# Side-chain substitutions at a minibinder interface

The target was a zinc/iron-chelating domain-containing protein from Cystobacterineae.

Target sequence: MKLAEETPGSGDLRIAWRRAVTETKAVLQKADAAWSRHGCPASGECCQLSVTKRQPFLWPSEWKLLEEQLKRSRRPMPAPRPDGACPFLDAQGKRCTVYESRPFGCRTFFCHRITGPAKVPSEDTNTLLDRLAALNLAVDAEAAPRAMLEWCADAEP

Starting minibinder sequence: SRLVELAIEAFIAFYEKNNPQLGRMIKKVVAKAKSPEKVLERLLRWYEMMSEEDQRRVLEEFEKRQ

Predicted starting complex, target first:
Amino acid sequence: MKLAEETPGSGDLRIAWRRAVTETKAVLQKADAAWSRHGCPASGECCQLSVTKRQPFLWPSEWKLLEEQLKRSRRPMPAPRPDGACPFLDAQGKRCTVYESRPFGCRTFFCHRITGPAKVPSEDTNTLLDRLAALNLAVDAEAAPRAMLEWCADAEP
Amino acid sequence: SRLVELAIEAFIAFYEKNNPQLGRMIKKVVAKAKSPEKVLERLLRWYEMMSEEDQRRVLEEFEKRQ
Repeated sequence: MKLAEETPGSGDLRIAWRRAVTETKAVLQKADAAWSRHGCPASGECCQLSVTKRQPFLWPSEWKLLEEQLKRSRRPMPAPRPDGACPFLDAQGKRCTVYESRPFGCRTFFCHRITGPAKVPSEDTNTLLDRLAALNLAVDAEAAPRAMLEWCADAEP
Repeated sequence: SRLVELAIEAFIAFYEKNNPQLGRMIKKVVAKAKSPEKVLERLLRWYEMMSEEDQRRVLEEFEKRQ
């Protein structure tokens, strides 16, 4: 038996996604760094999806990053909330319970640290957004972003 | 197929005005997609969850292209 057949190959879909998730984390860290001096006000406003009328959209690599944080923390997938807020908002309505793994939109477009009348994608964030898309589409040409509530609904036990 | 493409274009136009980050992501999806029908299916699911006002704006974009 050849040694190469006994080890996972580079074409392993699981390995390809792991690499994409690692690079996604780097993209998200760069998105965060542009506004790093603005602390989270812990207001919960960006997570109140029924109030904002918008929700973050996540690529599969971003969702996998959230799943990894839940596994590390030994936490189950949260149930839908009666108030329509993001399932990852804490019980006090103040802070995201997966803050370290927040998707791109929750660090940029929706983030209250940088909220204001001119909150739109800048030229700096477009390069990161394109990189995020490329990471996912290189692994799966059928990849697409999905709304946070869609991801959570499909993940319910 | 031609109707599917027009509908996708209407969605892109809507998102470019109303959610530019998502609009940019959708353009990347469309550029790589082999099945425009699957892309439209996803966009229609999101459409069903939009406000009535946003649904009207999408339909206006679609009507401009017919």

All structures and binding effects described here were predicted by computation, and none was measured.

## Contacts from binder helices 2 and 3

With M25L/W46Y, the binder was predicted to grip the target far more loosely than the starting design, which remained the template for further substitutions. Binder Met25, in helix 2, had rested against target Trp59, Leu129 and Pro145. Binder Trp46, in helix 3, had touched target Phe57 and Pro145 and hydrogen-bonded to Glu150. The candidate could not be placed reliably on the target, so neither the branched leucine nor the smaller aromatic ring could be singled out.

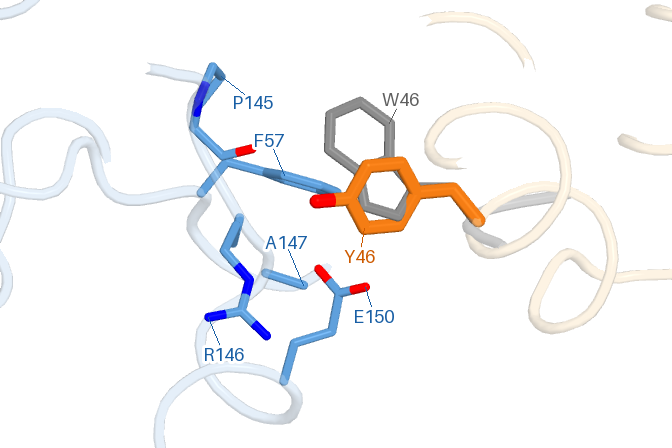
W46Y laid onto the template's pose, with the old side chain in gray, the new one in orange, and target residues including Phe57, Pro145 and Glu150 in blue. Each close-up shows one of several predicted models, with close polar atoms joined by dashes; the description keeps to bonds found in a majority of the models.

When P20E/L22M was made in helix 2, predicted binding went down sharply. Binder Pro20 had made no steady contact, whereas Leu22 had leaned on target Phe57. No dependable arrangement of the complex emerged. Losing the rigid proline may have altered the start of the helix, or the flexible methionine may have fitted the aromatic ring less well.

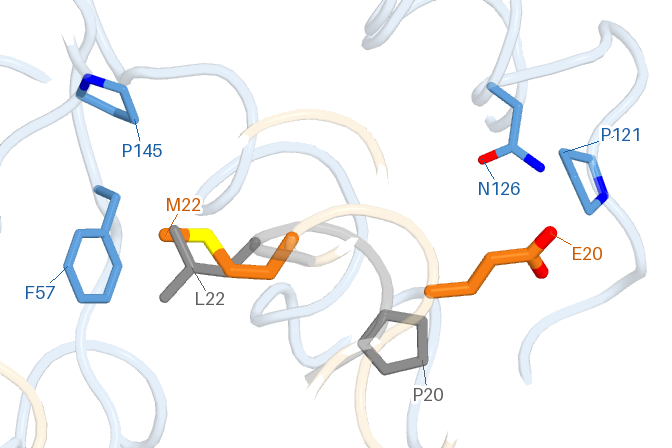
P20E/L22M with target Phe57, Pro121, Asn126 and Pro145.

Candidate Q21Y/K32I showed a large loss in computed affinity. On binder helix 2, Gln21 had sat among target Phe104, Phe109 and Leu129 while hydrogen-bonding to Thr108, and binder Lys32 had lain against target Leu137. A bulky tyrosine might not reproduce the glutamine's hydrogen bond, although the candidate's position was too uncertain to test that idea.

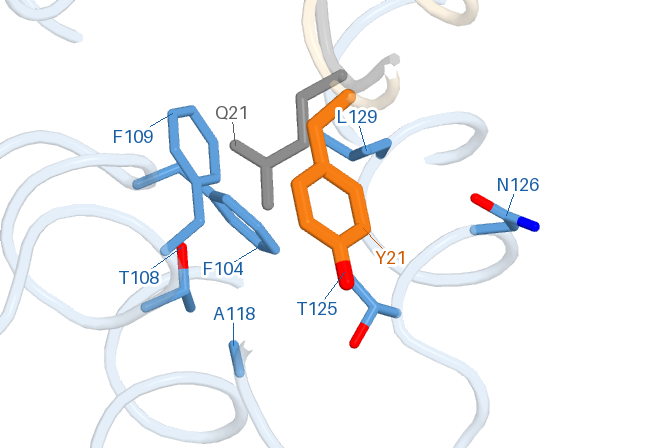
Q21Y among target Phe104, Thr108, Phe109 and Leu129.

The predicted consequence of R24V/R42K was greatly weakened binding. Binder Arg24, in helix 2, had formed a salt bridge with target Asp130 and also touched Asn126 and Leu129. Binder Arg42, in helix 3, had hydrogen-bonded to the backbone of target Glu142 and contacted Ala144. Valine cannot form a salt bridge, and lysine offers fewer hydrogen-bonding geometries than arginine. Either could have mattered, but the model did not settle on a binding mode.

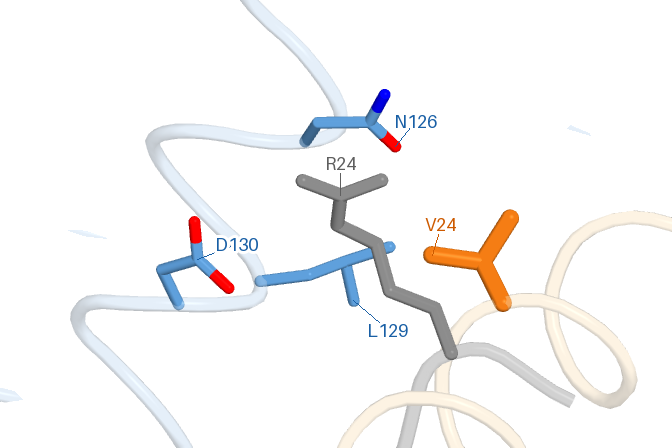
R24V beside target Asn126, Leu129 and Asp130.

In the Q21L/K28Q mutant, modelled binding was much diminished. Binder Leu21 kept contact with target Phe109 and Leu129 and reached Pro121, but lost Phe104 and the hydrogen bond to Thr108. Further along helix 2, binder Lys28 had touched target Asp130 and Ala133, whereas its replacement touched only Ala133. Hydrophobic contact at position 21 apparently could not make up for the missing hydrogen bond, the missing positive charge near the aspartate, or both.

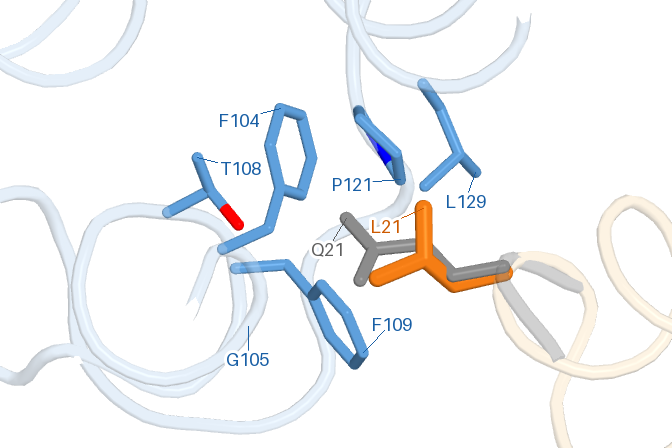
Q21L with target Phe104, Thr108, Phe109, Pro121 and Leu129.

## Around target Phe57 and Asp130

What L22M/R24H did was reduce predicted binding severely. The substitutions replaced the binder leucine beside target Phe57 and the binder arginine paired with target Asp130, and left no trustworthy bound structure. Histidine is shorter than arginine and mostly uncharged at neutral pH, so it would probably partner the aspartate poorly. The methionine may also have contributed, since it was shared with P20E/L22M.

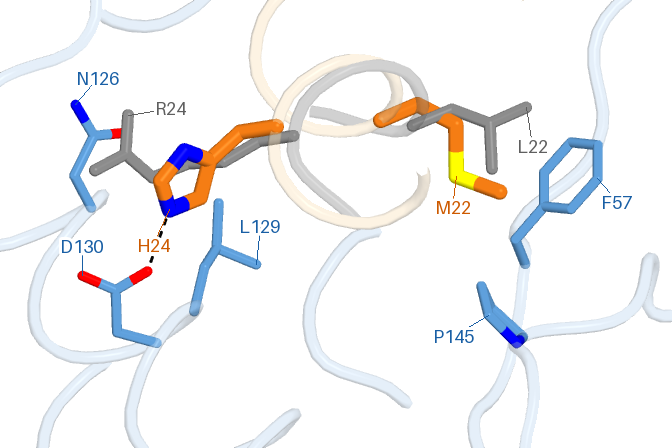
L22M/R24H with target Phe57, Asn126, Leu129 and Asp130.

Once L22V/W46H was made, the binder was predicted to hold the target more tightly, and this candidate became the template. Binder Val22 and His46 both retained contact with target Phe57. The histidine also met target Ala147, but gave up the tryptophan's contact with Pro145 and its hydrogen bond to Glu150.

Elsewhere, binder Tyr15 reached target Phe57, binder Lys38 formed a salt bridge with target Glu142, and binder Met49 met target Leu149. Binder Arg24 lost its packing against target Asp130 but kept the salt bridge. The two smaller side chains may have let the helices settle more favorably, although their individual contributions were not separated.

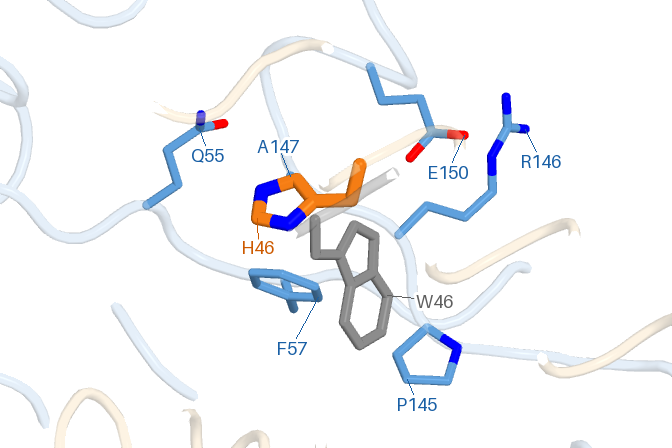
W46H with target Phe57, Pro145, Ala147 and Glu150.

When R24E/K28A was introduced into this new template, computed binding fell steeply. Binder Arg24 and Lys28 had both formed salt bridges with target Asp130. Afterwards, binder Glu24 touched only target Leu129, and binder Ala28 scarcely reached target Asp130 and Ala133. Binder Gln21 also shifted, trading its hydrogen bond to target Thr108 for one to the Phe57 backbone, and binder Tyr15 left that phenylalanine. Removing both positive charges and placing a negative one near the aspartate plausibly unsettled the whole helix.

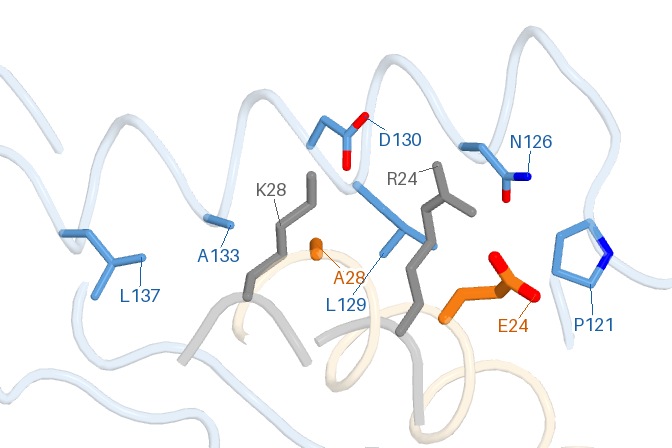
R24E/K28A with target Leu129, Asp130 and Ala133.

Assessed against the target, R24V/M25F gave a large predicted loss in affinity. Valine removed the charge that binder Arg24 had offered target Asp130, while phenylalanine put a rigid ring where binder Met25 had fitted among target Trp59, Leu129 and Pro145. Lost attraction and crowding were both possible causes, but the new contacts could not be established.

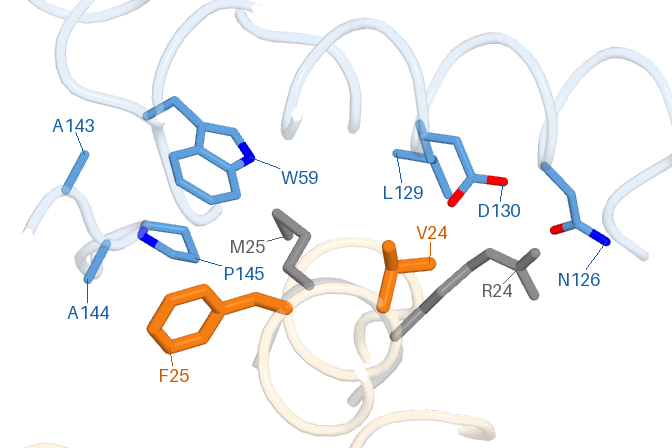
R24V/M25F with target Trp59, Leu129, Asp130 and Pro145.

## The binder loop and the start of helix 2

N19E/R24Q resulted in much weaker predicted binding. In the binder loop, Asn19 had hydrogen-bonded to the backbone of target Gln55; the glutamate instead formed a salt bridge with target Arg54. That arginine also paired with binder Asp54 but came close to the like-charged binder Arg57.

Binder Gln24 hydrogen-bonded to target Asp130 and the Asn126 backbone, without the former salt bridge, and binder Gln21 lost its hold on target Phe104 and Thr108. The new polar interactions seemed to be worth less than those they displaced.

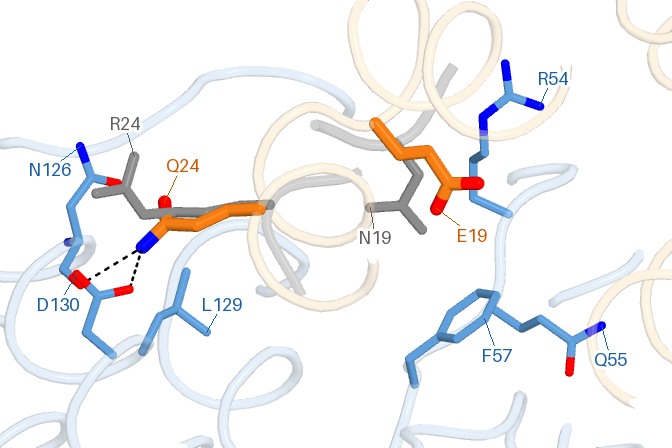
N19E/R24Q with target Arg54, Gln55, Asn126 and Asp130.

For the Q21K/K32R mutant, computed binding was diminished. Binder Lys21 still touched target Phe104 and Leu129 and hydrogen-bonded to Thr108, now through its backbone as well. Binder Arg32 preserved the contact with target Leu137. The only contact lost was between binder His46 and target Ala147, so the contacts offered little explanation for the decline.

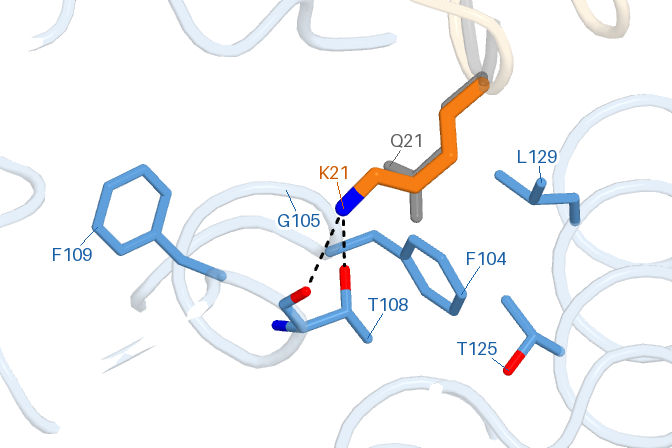
Q21K among target Phe104, Thr108, Phe109 and Leu129.

The effect of N19D/V22L was to reduce predicted binding. Binder Asp19 lost the hydrogen bond to the backbone of target Gln55 and found no stable partner, while the restored binder Leu22 still lay against target Phe57. Binder Tyr15 separated from target Phe57, as did binder His46 from target Ala147, and target Arg54 again approached binder Asp54 and Arg57. Aspartate lacks the donor group of asparagine, and leucine takes more room than valine; either might account for the result.

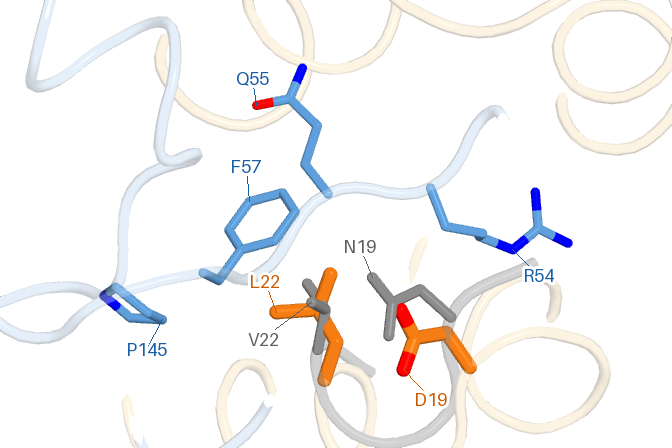
N19D/V22L with target Arg54, Gln55, Phe57 and Pro145.

Carrying R24G/M25I, the binder was expected to grip far more loosely than the template. Glycine removed the binder side chain that had paired with target Asp130, and isoleucine introduced branching beside target Trp59, Leu129 and Pro145. Glycine also tends to destabilize helices, so the binder's own structure may have suffered. No convincing complex was obtained to distinguish these possibilities.

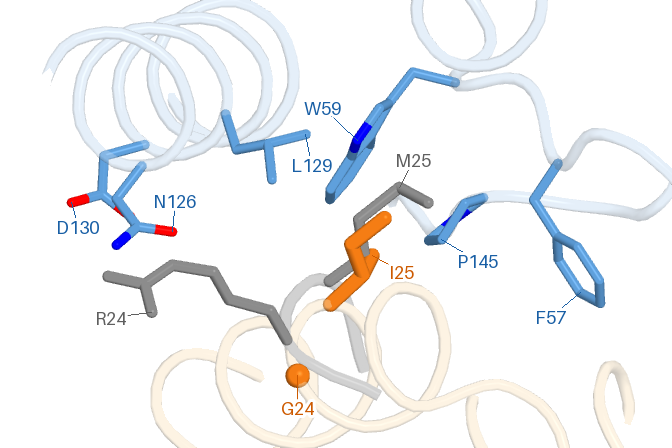
R24G/M25I with target Trp59, Leu129, Asp130 and Pro145.

With Q21T/V22L, modelled binding dropped sharply. The candidate's placement was uncertain, but threonine was probably too short to reproduce the hydrogen bond from binder Gln21 to target Thr108 or its contacts with Phe104 and Leu129. The return of leucine beside target Phe57 again accompanied a decline, though its own effect remained unisolated.

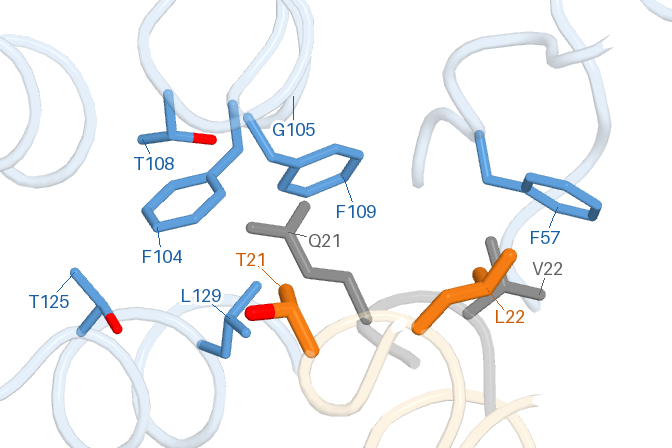
Q21T/V22L with target Phe57, Phe104, Thr108 and Leu129.

## Along the target loops bearing Trp59 and Pro145

Candidate M25V/R42M suffered a large loss of predicted affinity. At binder position 25, valine lacked methionine's reach toward target Trp59, Leu129 and Pro145. At position 42, the methionine side chain could not donate arginine's hydrogen bond to the backbone of target Glu142. Both explanations rested on chemistry alone, because the binder had no well-defined position on the target.

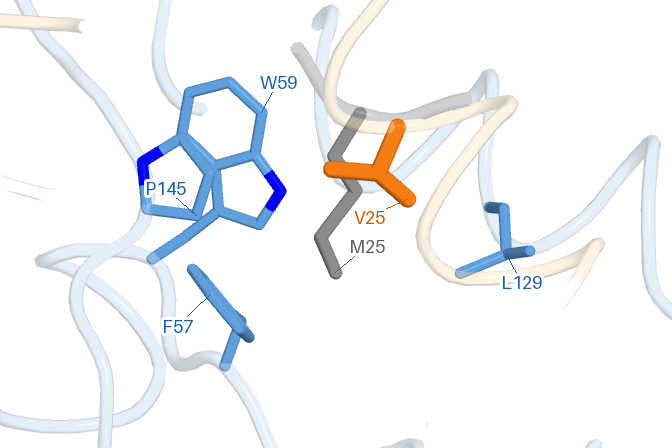
M25V with target Phe57, Trp59, Leu129 and Pro145.

The computed consequence of Y15F/N19Q was strengthened binding, and both substitutions were carried into the template. In helix 1, binder Phe15 kept the contact with target Phe57 without the tyrosine hydroxyl. Binder Gln19 preserved the hydrogen bond to the backbone of target Gln55 and added contact with Arg54, although binder His46 lost target Ala147. The longer neutral amide may have extended the interface while keeping its backbone partner, but the more hydrophobic ring could also have helped.

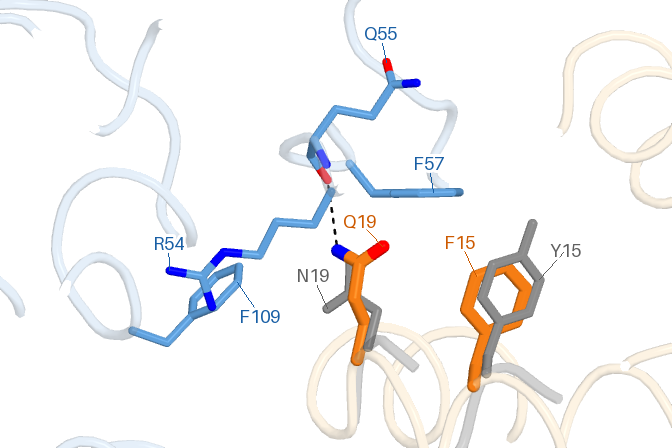
Y15F/N19Q with target Arg54, Gln55, Phe57 and Phe109.

In the V29I/K34I mutant, predicted binding was diminished relative to the updated template. Binder Ile29, in helix 2, touched target Trp59, Ala144 and Pro145 just as valine had. Binder position 34, in a loop, made no lasting target contact as either lysine or isoleucine. The contacts did not explain the loss.

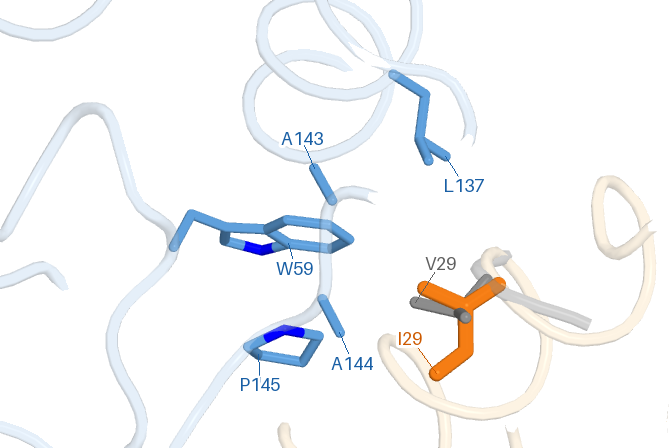
V29I with target Trp59, Ala144 and Pro145.

## The assembled interface

The best design combined Y15F/N19Q/L22V/W46H. It was predicted to bind far better than the starting design, and its interface was modelled with confidence.

Final sequence: SRLVELAIEAFIAFFEKNQPQVGRMIKKVVAKAKSPEKVLERLLRHYEMMSEEDQRRVLEEFEKRQ

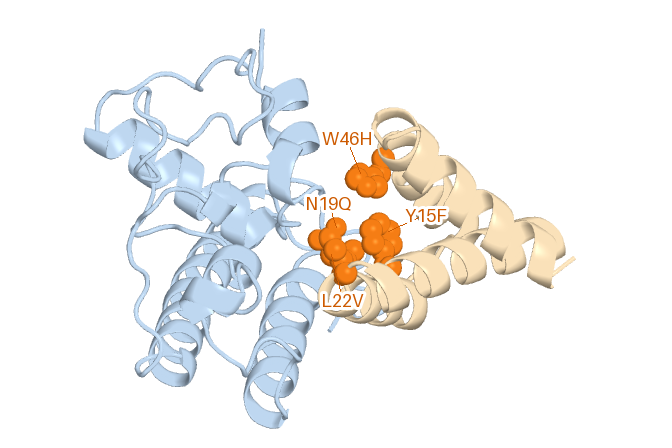
The whole final complex, with the target in pale blue, the binder in pale orange and the Y15F/N19Q/L22V/W46H side chains as orange spheres.

The predictions favored keeping the central contacts of binder helix 2: a glutamine at 21 to hydrogen-bond with target Thr108, long positive side chains at 24 and 28 to pair with target Asp130, and a flexible, unbranched methionine at 25 against target Trp59, Leu129 and Pro145. Binder Val29 and Lys32 continued this surface, while binder Lys38 and Arg42 engaged target Glu142 and binder Met49 met target Leu149 and Glu150. Around target Phe57, the preferred binder combination was an aromatic Phe15 with the more compact Val22 and His46, alongside a neutral amide at 19 reaching target Arg54 and Gln55.

The predictions disfavored candidates that removed positive charge near target Asp130, replaced binder Gln21, put branched or aromatic residues at binder position 25, or made position 19 acidic. Because every candidate carried two substitutions, these preferences applied most securely to the combinations examined, and only by inference to single positions.